# Design review: a minibinder against a Chloroflexota aminopyrimidine aminohydrolase

Target, aminopyrimidine aminohydrolase from Chloroflexota: MMDNFSNFLRQENSVLWNLANSEHPFVKGLGDGSLSLDKFQYYLKQDYIFLFDYCKVLAIAASKSDSESMMSKWVTLLDETLNSEMDLHRNFCKDFGISEEELENTNAVSSTRDYTNFLLKNAENNSIESIAISLLPCQWGYSEIGKELFKKSSLNPDTFHYKWIESYNSQEYQEVTDWLITFVNSIGKNIDKDNVEILSELFKRGIEFEIDFWESAWLLKKN

Starting binder, 94 residues: MLSSRLIFYIFVMLAAELFDLPEEEKEKYLSFFDEGKNLKEAFEKYVKVVMGKFLDDEFKKEMLKSIEGKSDEEVEEKLKEFIEALEEIVKKRR

Predicted starting complex, target first:
Amino acid sequence: MMDNFSNFLRQENSVLWNLANSEHPFVKGLGDGSLSLDKFQYYLKQDYIFLFDYCKVLAIAASKSDSESMMSKWVTLLDETLNSEMDLHRNFCKDFGISEEELENTNAVSSTRDYTNFLLKNAENNSIESIAISLLPCQWGYSEIGKELFKKSSLNPDTFHYKWIESYNSQEYQEVTDWLITFVNSIGKNIDKDNVEILSELFKRGIEFEIDFWESAWLLKKN
Amino acid sequence: MLSSRLIFYIFVMLAAELFDLPEEEKEKYLSFFDEGKNLKEAFEKYVKVVMGKFLDDEFKKEMLKSIEGKSDEEVEEKLKEFIEALEEIVKKRR
């Protein structure tokens, strides 16, 4: 029985977590203003098409809910992702002169495709608890990046670096993230040892996909 | 699948935690992959600079010898073994 299962998962994977959310050059470049525009635009396009599949995963989680109140929480997260977060990406692209048609016609590179396949396959075949664990690295990771970089940063508010950080430090994003963390913590209250190991491995794989997502954007990988 | 660059980063980050390296030194050592031409060169540079500060010359010689004449792929596999061992040590300290 674990009262803070999310913290356990993070601590078990602390080096990978820190690489994904603090030490990767993409993340450092967002925080210090050095990230180049071409890497940020690459990331935006890939993340936009990733988020559409992320929304499908959230819809599956909502359909698997066994109460109205649980379903409502998943729908709230879906709404934030589909209508707030994806709108942020459209607005960035508009500012950069990237049309909605170009954005929607983005082809997934291997890191994006492998990540969405991982999430969708897990969602289709496994429990709502497994879905929550698979999503937590992305949802919580971005929330942590936004919070930490906002505290440390002295960036010009007119930069895309600052605007990205501000958005993931928003109250709306934090509230849906906090709900997901709370749901994951509730899983730990009755979890047995074998399931701890299975879910910890799932969480670790999610972090590895996050890292590869940043790395592909950093290197501007074509495939 | 993690690239050789990321494998090197993970190794440096684990070692930094184990030895309580200052942030400035960690950042310097993380840059060695980008300064080198390949994983073997980055690891050699790391061993020569970092391990000379913290380990005796005999251990340093043994580490450099362990990769002598090896391919980048063989060095990568050796680093994965080190990472696995270091992860266990770091977990126990927490």

The site was a largely helical surface of the target, with hydrophobic V15, L16, L19 and I211 among charged E12, E23, K28 and E215. The binder's first helix lay across the hydrophobic residues, while its second and fifth helices formed salt bridges nearby. All structures and binding effects here were computed, not measured in a laboratory. Each mutant was built on, and compared with, the best design so far, called the reference.

## 1. L6I, M13T and L14M

In the binder's first helix, L6 packed against target I211 and E215, M13 against V15, N18, L19 and E23, and L14 against V15. The three mutations together were predicted to be affinity-neutral and were not kept.

I6 added target L19, T13 retained only V15, and M14 stayed on V15. Either methionine's broad reach mattered little or the other changes offset its loss.

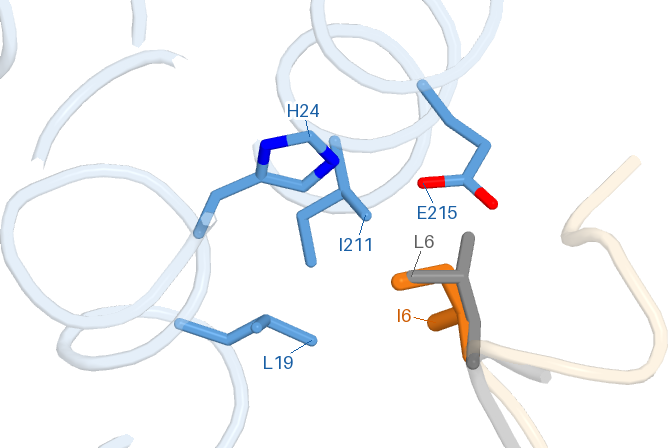
L6I near target L19, H24, I211 and E215, with the old side chain gray, the new one orange and target residues blue. These views use one predicted model apiece and draw its polar contacts as dashes; the text counts only contacts that most of the models share.

## 2. M13L and K26R

Binder M13 spanned target V15, N18, L19 and E23, and K26, in the second helix, formed a salt bridge with that glutamate. The mutant was predicted to bind about as well, so the reference stood.

L13 kept all but N18, while R26 had no lasting target contact. Leucine appeared an adequate substitute, and losing the bridge had no evident net cost.

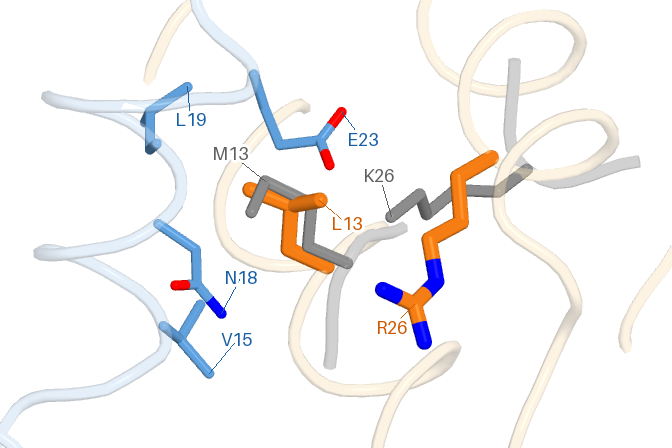
M13L and K26R with target V15, N18, L19 and E23.

## 3. Y9L and V90I

Binder Y9 rested on target L19 and P25, while V90, in the fifth helix, had no consistent target contact. In the prediction, this mutant engaged the target more strongly and became the reference.

L9 touched only L19, and I90 stayed clear. Binder I10 lost target L16, K91 its bridge to E12, and R94 its hydrogen bond to the Q11 backbone. These losses do not explain the gain, and neither mutation was tested alone.

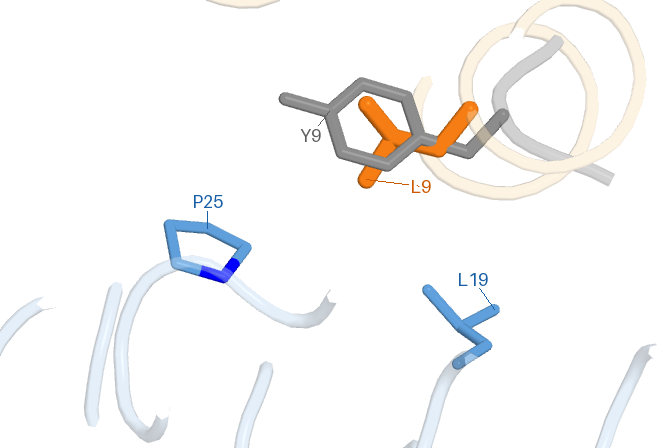
Y9L beside target L19 and P25.

## 4. L6F and L30E

Binder L6 lay against target I211 and E215, and L30, in the second helix, against P25. The pair was classified as strongly affinity-reducing in the prediction and was dropped.

No reliable pose emerged, so the new contacts are unknown. A phenyl ring may have crowded I211, or glutamate may have been a poor neighbor for nonpolar P25.

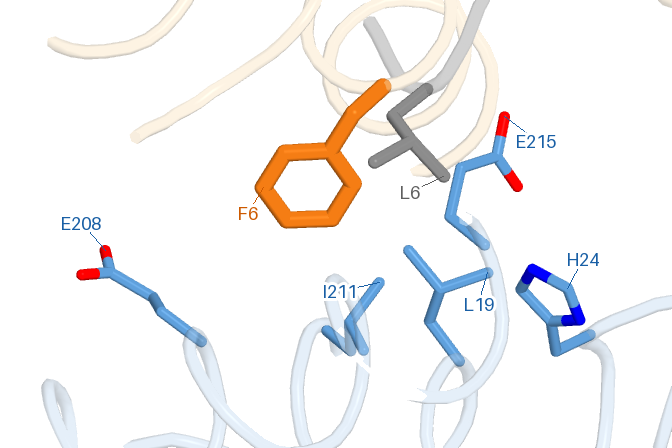
L6F with target L19, H24, E208, I211 and E215.

## 5. M13A, K26F and Y29Q

Binder M13 covered target V15, N18, L19 and E23, K26 paired with target E23, and Y29 made no regular contact. These mutations were predicted to hinder binding and were discarded.

The pose shifted. A13 only grazed target V15, F26 grazed L19 and E23, and Q29 remained unengaged. Binder I10 traded L19 for L16, L6 reached D212, and E17 reached V15. Placing a nonpolar ring beside the target's acid may have contributed to the decline.

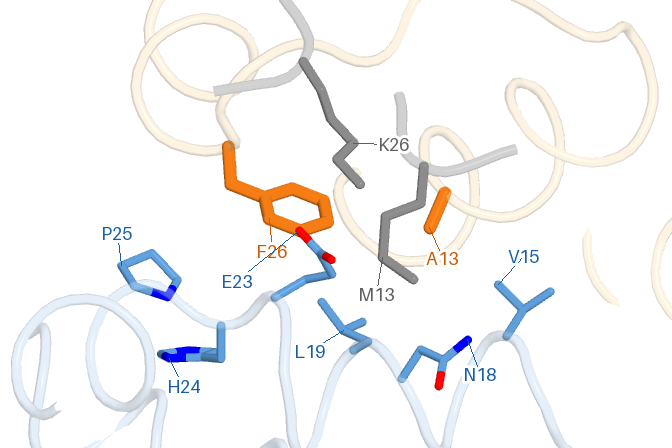
M13A and K26F with target V15, N18, L19, E23, H24 and P25.

## 6. L9N, L14E and Y29M

Binder L9 sat on target L19 and L14 on V15, with Y29 off the interface. With these mutations, the design became a weaker binder in the model and was set aside.

N9 lost its contact, E14 remained against V15, and M29 stayed clear. Binder M13 lost target V15, and binder E23 lost a bridge to target K28. Gains elsewhere, including a bridge from binder E87 to target K204, did not compensate. Polar groups were probably poor partners for leucine and valine.

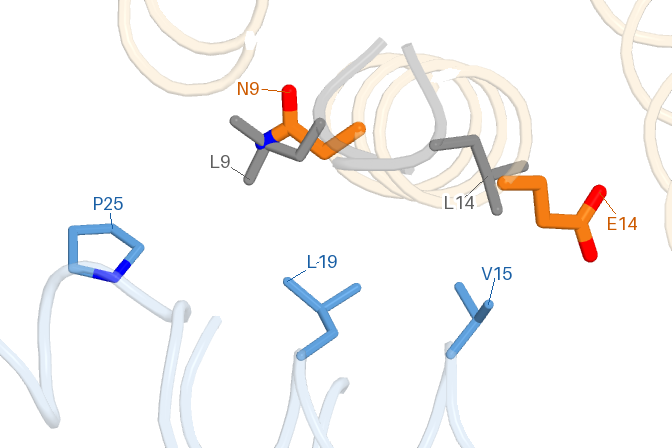
L14E and L9N near target V15, L19 and P25.

## 7. L6T, K26R and G36A

Binder L6 contacted target I211 and E215, K26 bridged to target E23, and the loop residue G36 had no stable contact. The combination was computed to be affinity-enhancing and became the reference.

The binder moved to a new pose, in which T6 packed on target I211 and D212 and hydrogen-bonded to D212. Binder L2 gained E208, F209 and D212, while I10 lost L19 and M13 lost V15 and N18. R26 only brushed target E23, and A36 remained uninvolved. Threonine plausibly suited this mixed surface by offering a methyl for I211 and a hydroxyl for D212, although its effect was not isolated.

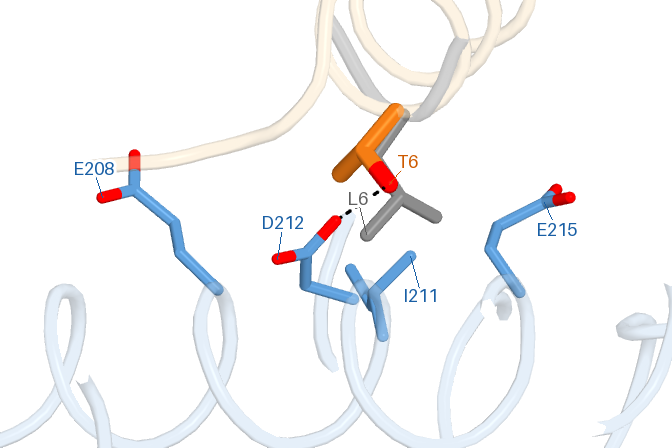
L6T with target E208, I211, D212 and E215, the old binder laid onto the new pose.

## 8. R5I and L9I

In the first helix, binder R5 packed against target E215 and L219 and formed a salt bridge with E215. L9 lay on L19 and E215. The mutant was predicted to bind far worse and was not retained.

I5 now touched target P25, and I9 touched L19 and P25. Both had left E215, suggesting that the lost charge pair, the altered branching at position 9, or both had displaced the helix.

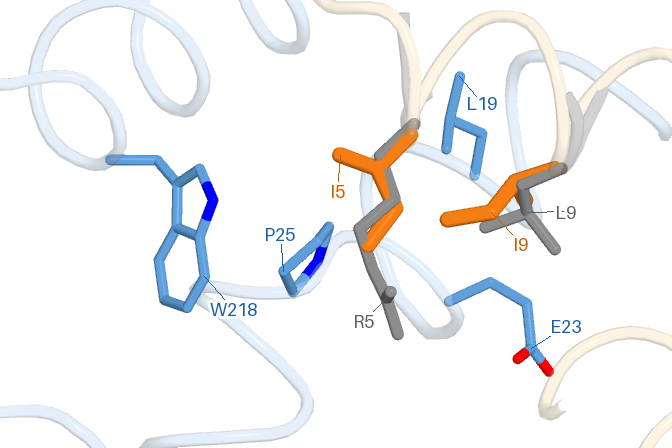
L9I and R5I with target L19, E23, P25 and W218, the old binder laid onto the new pose.

## 9. M13S and E87R

Binder M13 by now packed only on target L19. E87, in the fifth helix, bridged to target K204 but also sat near the like-charged E208. The modelled mutant engaged the target more strongly than the reference and replaced it.

S13 lightly touched V15 and L19. R87 hydrogen-bonded to target N13 and packed along K204 despite their shared charge. Binder E84 took over the bridge to K204, though it came close to target E201. The gain may reflect keeping that bridge while adding a hydrogen bond and removing an acid from beside E208.

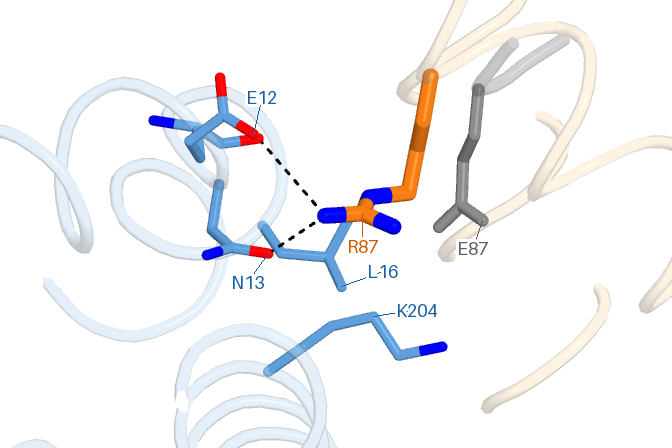
E87R among target E12, N13, L16 and K204.

## 10. T6N, L9I and R94L

Binder T6 packed on target I211 and hydrogen-bonded to D212, and L9 contacted L19 and E215. The terminal R94 hydrogen-bonded to target S14 and the Q11 backbone. The predicted classification was strongly affinity-reducing, and the reference was unchanged.

The complex could not be modelled with confidence. Asparagine lacks threonine's methyl and a leucine side chain cannot hydrogen-bond, so several contacts may have suffered. L9I had also been part of mutant 8.

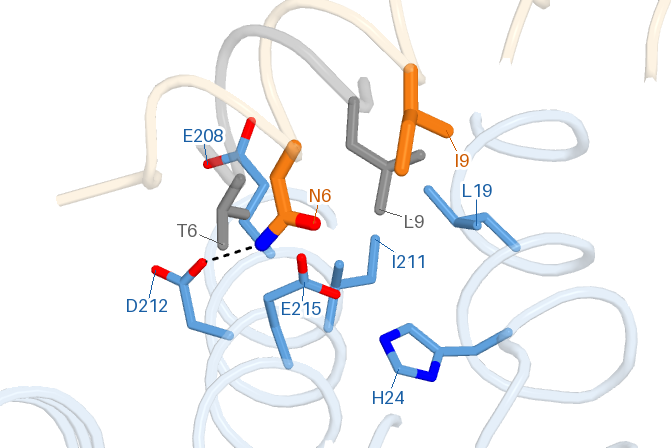
T6N and L9I with target L19, H24, E208, I211, D212 and E215.

## 11. L9Q and R94L

Binder L9 rested against target L19 and E215, while R94 made hydrogen bonds to Q11 and S14. The pair was predicted to hinder binding and was not carried forward.

Q9 kept only L19, and L94 merely skimmed Q11. Poorer hydrophobic packing and the lost hydrogen bonds were both plausible causes. The milder decline than in mutant 10 suggested that T6N or L9I had done additional harm there.

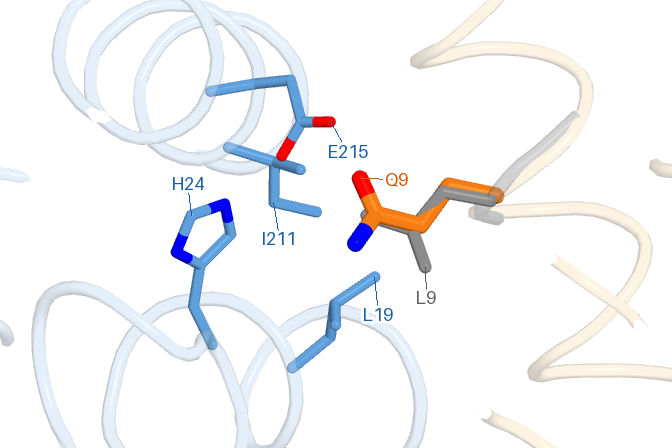
L9Q near target L19, H24, I211 and E215.

## 12. R26L and K91E

Binder R26 formed a salt bridge with target E23. K91, in the fifth helix, packed against and bridged to target E12. Once mutated, the design was expected to be a weaker binder, and the reference stayed.

L26 made only glancing contact with target L19 and E23, and E91 faced the like charge of E12. Since mutant 2 had tolerated losing the bridge at position 26, this repulsion was the likelier cause, though it was not tested separately.

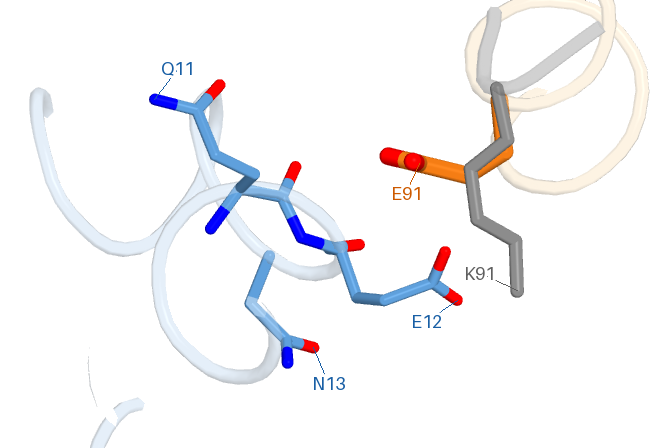
K91E beside target Q11, E12 and N13.

## 13. S13R and R87L

Binder S13 just reached target V15 and L19, while R87 hydrogen-bonded to N13 and lay along K204. The change was affinity-neutral by prediction and was not adopted.

R13 packed on V15 and L19 and bridged to target E23, whereas L87 scarcely touched K204. Binder M1 lost a backbone hydrogen bond to target D114, and E84 approached the like-charged E208. Gains at position 13 may have balanced these costs.

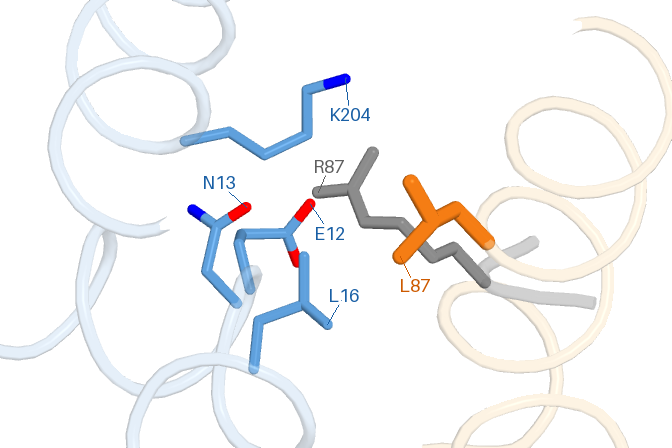
R87L with target E12, N13, L16 and K204.

## 14. T6M and R87N

Binder T6 contacted target I211 and hydrogen-bonded to D212, and R87 engaged N13 and K204. The mutant was computed to bind far worse and was dropped.

M6 packed on target H24, I211 and E215 but left D212, and N87 had no persistent contact. Binder L2 lost F209 and D212, and M1 lost its bond to D114. Methionine probably unsettled the binder's N-terminus, while asparagine may have been too short to replace arginine.

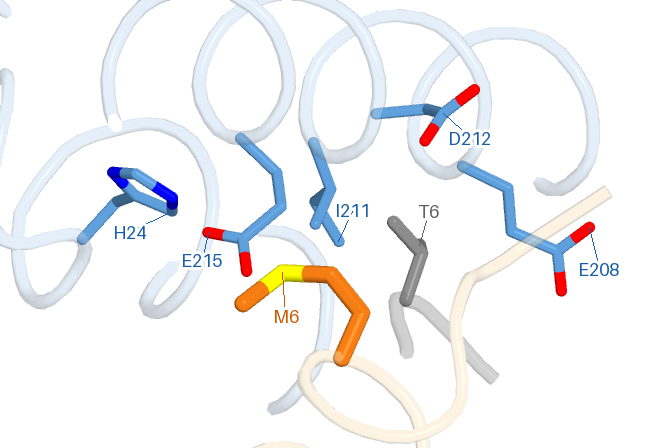
T6M with target H24, E208, I211, D212 and E215.

## 15. E27D and L30M

In the second helix, binder E27 bridged to target K28, and L30 no longer had a consistent target contact. The mutations were predicted to help binding, and the mutant became the reference.

Neither D27 nor M30 held a contact with the target. Binder E23 now packed against target E23, and M1 lost its bond to D114. The contacts do not account for the improvement.

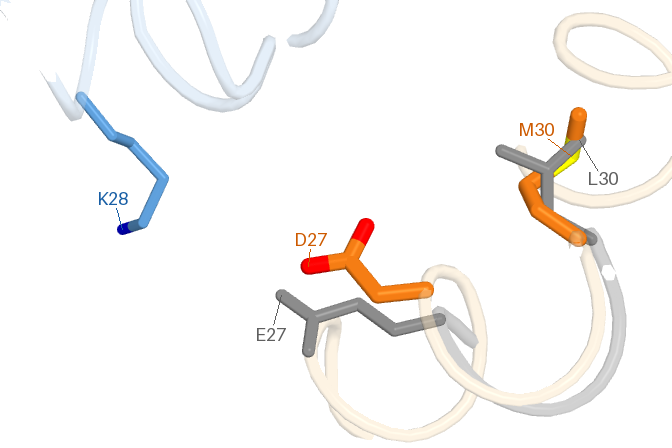
E27D and L30M with target K28.

## 16. R5F, S13N and E17Q

Along the first helix, binder R5 bridged to target E215 and packed on L219, S13 brushed V15 and L19, and E17 lay on V15. With these mutations, the predicted binding became far weaker, so they were not kept.

F5 retained L219 but lost the bridge, N13 packed on L19, and Q17 stayed on V15. Binder L14 lost target L16, while R26 and D27 came near the like charges of target K28 and E23, respectively. As in mutant 8, removing R5 was a likely but unisolated cause.

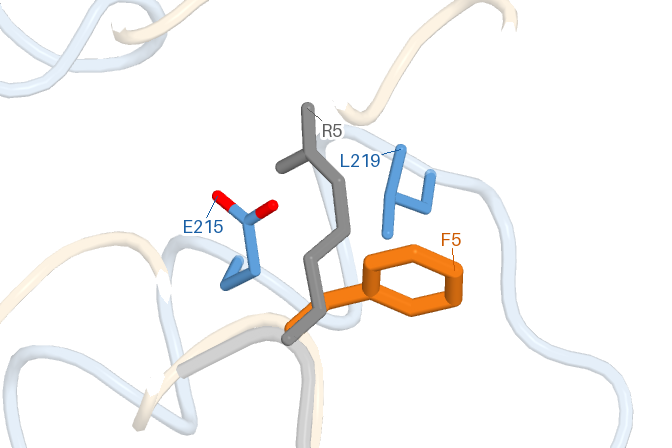
R5F beside target E215 and L219.

## The best design and what the target favors

Mutant 15 was the best design, predicted to bind far better than the start and with a confidently modelled interface. It carried L6T, Y9L, M13S, K26R, E27D, L30M, G36A, E87R and V90I.

Final binder: MLSSRTIFLIFVSLAAELFDLPEEERDKYMSFFDEAKNLKEAFEKYVKVVMGKFLDDEFKKEMLKSIEGKSDEEVEEKLKEFIEALREIIKKRR

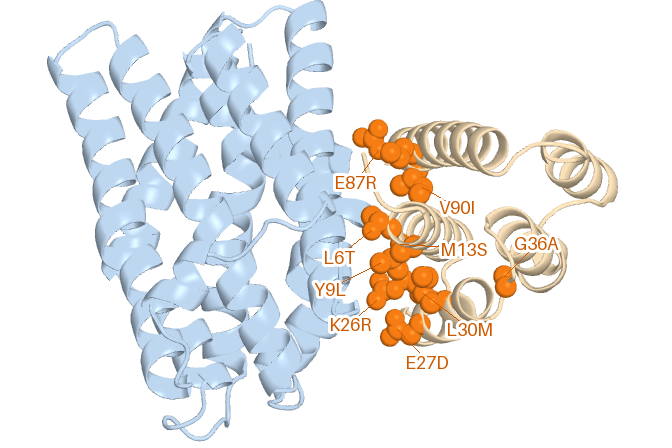
The final complex, with the target pale blue, the binder pale orange and side chains that differ from the start as orange spheres.

Mutations always came in groups, so preferences at single positions remain inferences. The predictions favored a first helix that covered target V15, L16, L19 and I211 with aliphatic side chains, supplied by binder L9, I10 and L14. Mutants with asparagine, glutamine or isoleucine in place of L9 all fared worse. Position 13 accommodated sizes from serine to arginine, although the alanine and asparagine mutants declined.

At the target's acidic patch, the predictions favored binder R5 opposite E215 and a small, hydroxyl-bearing T6 between I211 and D212. Binder L2 packed on target E208, F209 and D212, and S3 hydrogen-bonded to D212. At the other end of the binder, they favored long, charged side chains: E84 for target K204, R87 for N13, K91 for E12 and R94 for Q11 and S14. R87 could be given up without net loss when S13R accompanied the change.

The predictions argued against nonpolar replacements for binder R5, R26 or R94, against phenylalanine, methionine or asparagine at position 6, and against an acid at position 91 facing target E12.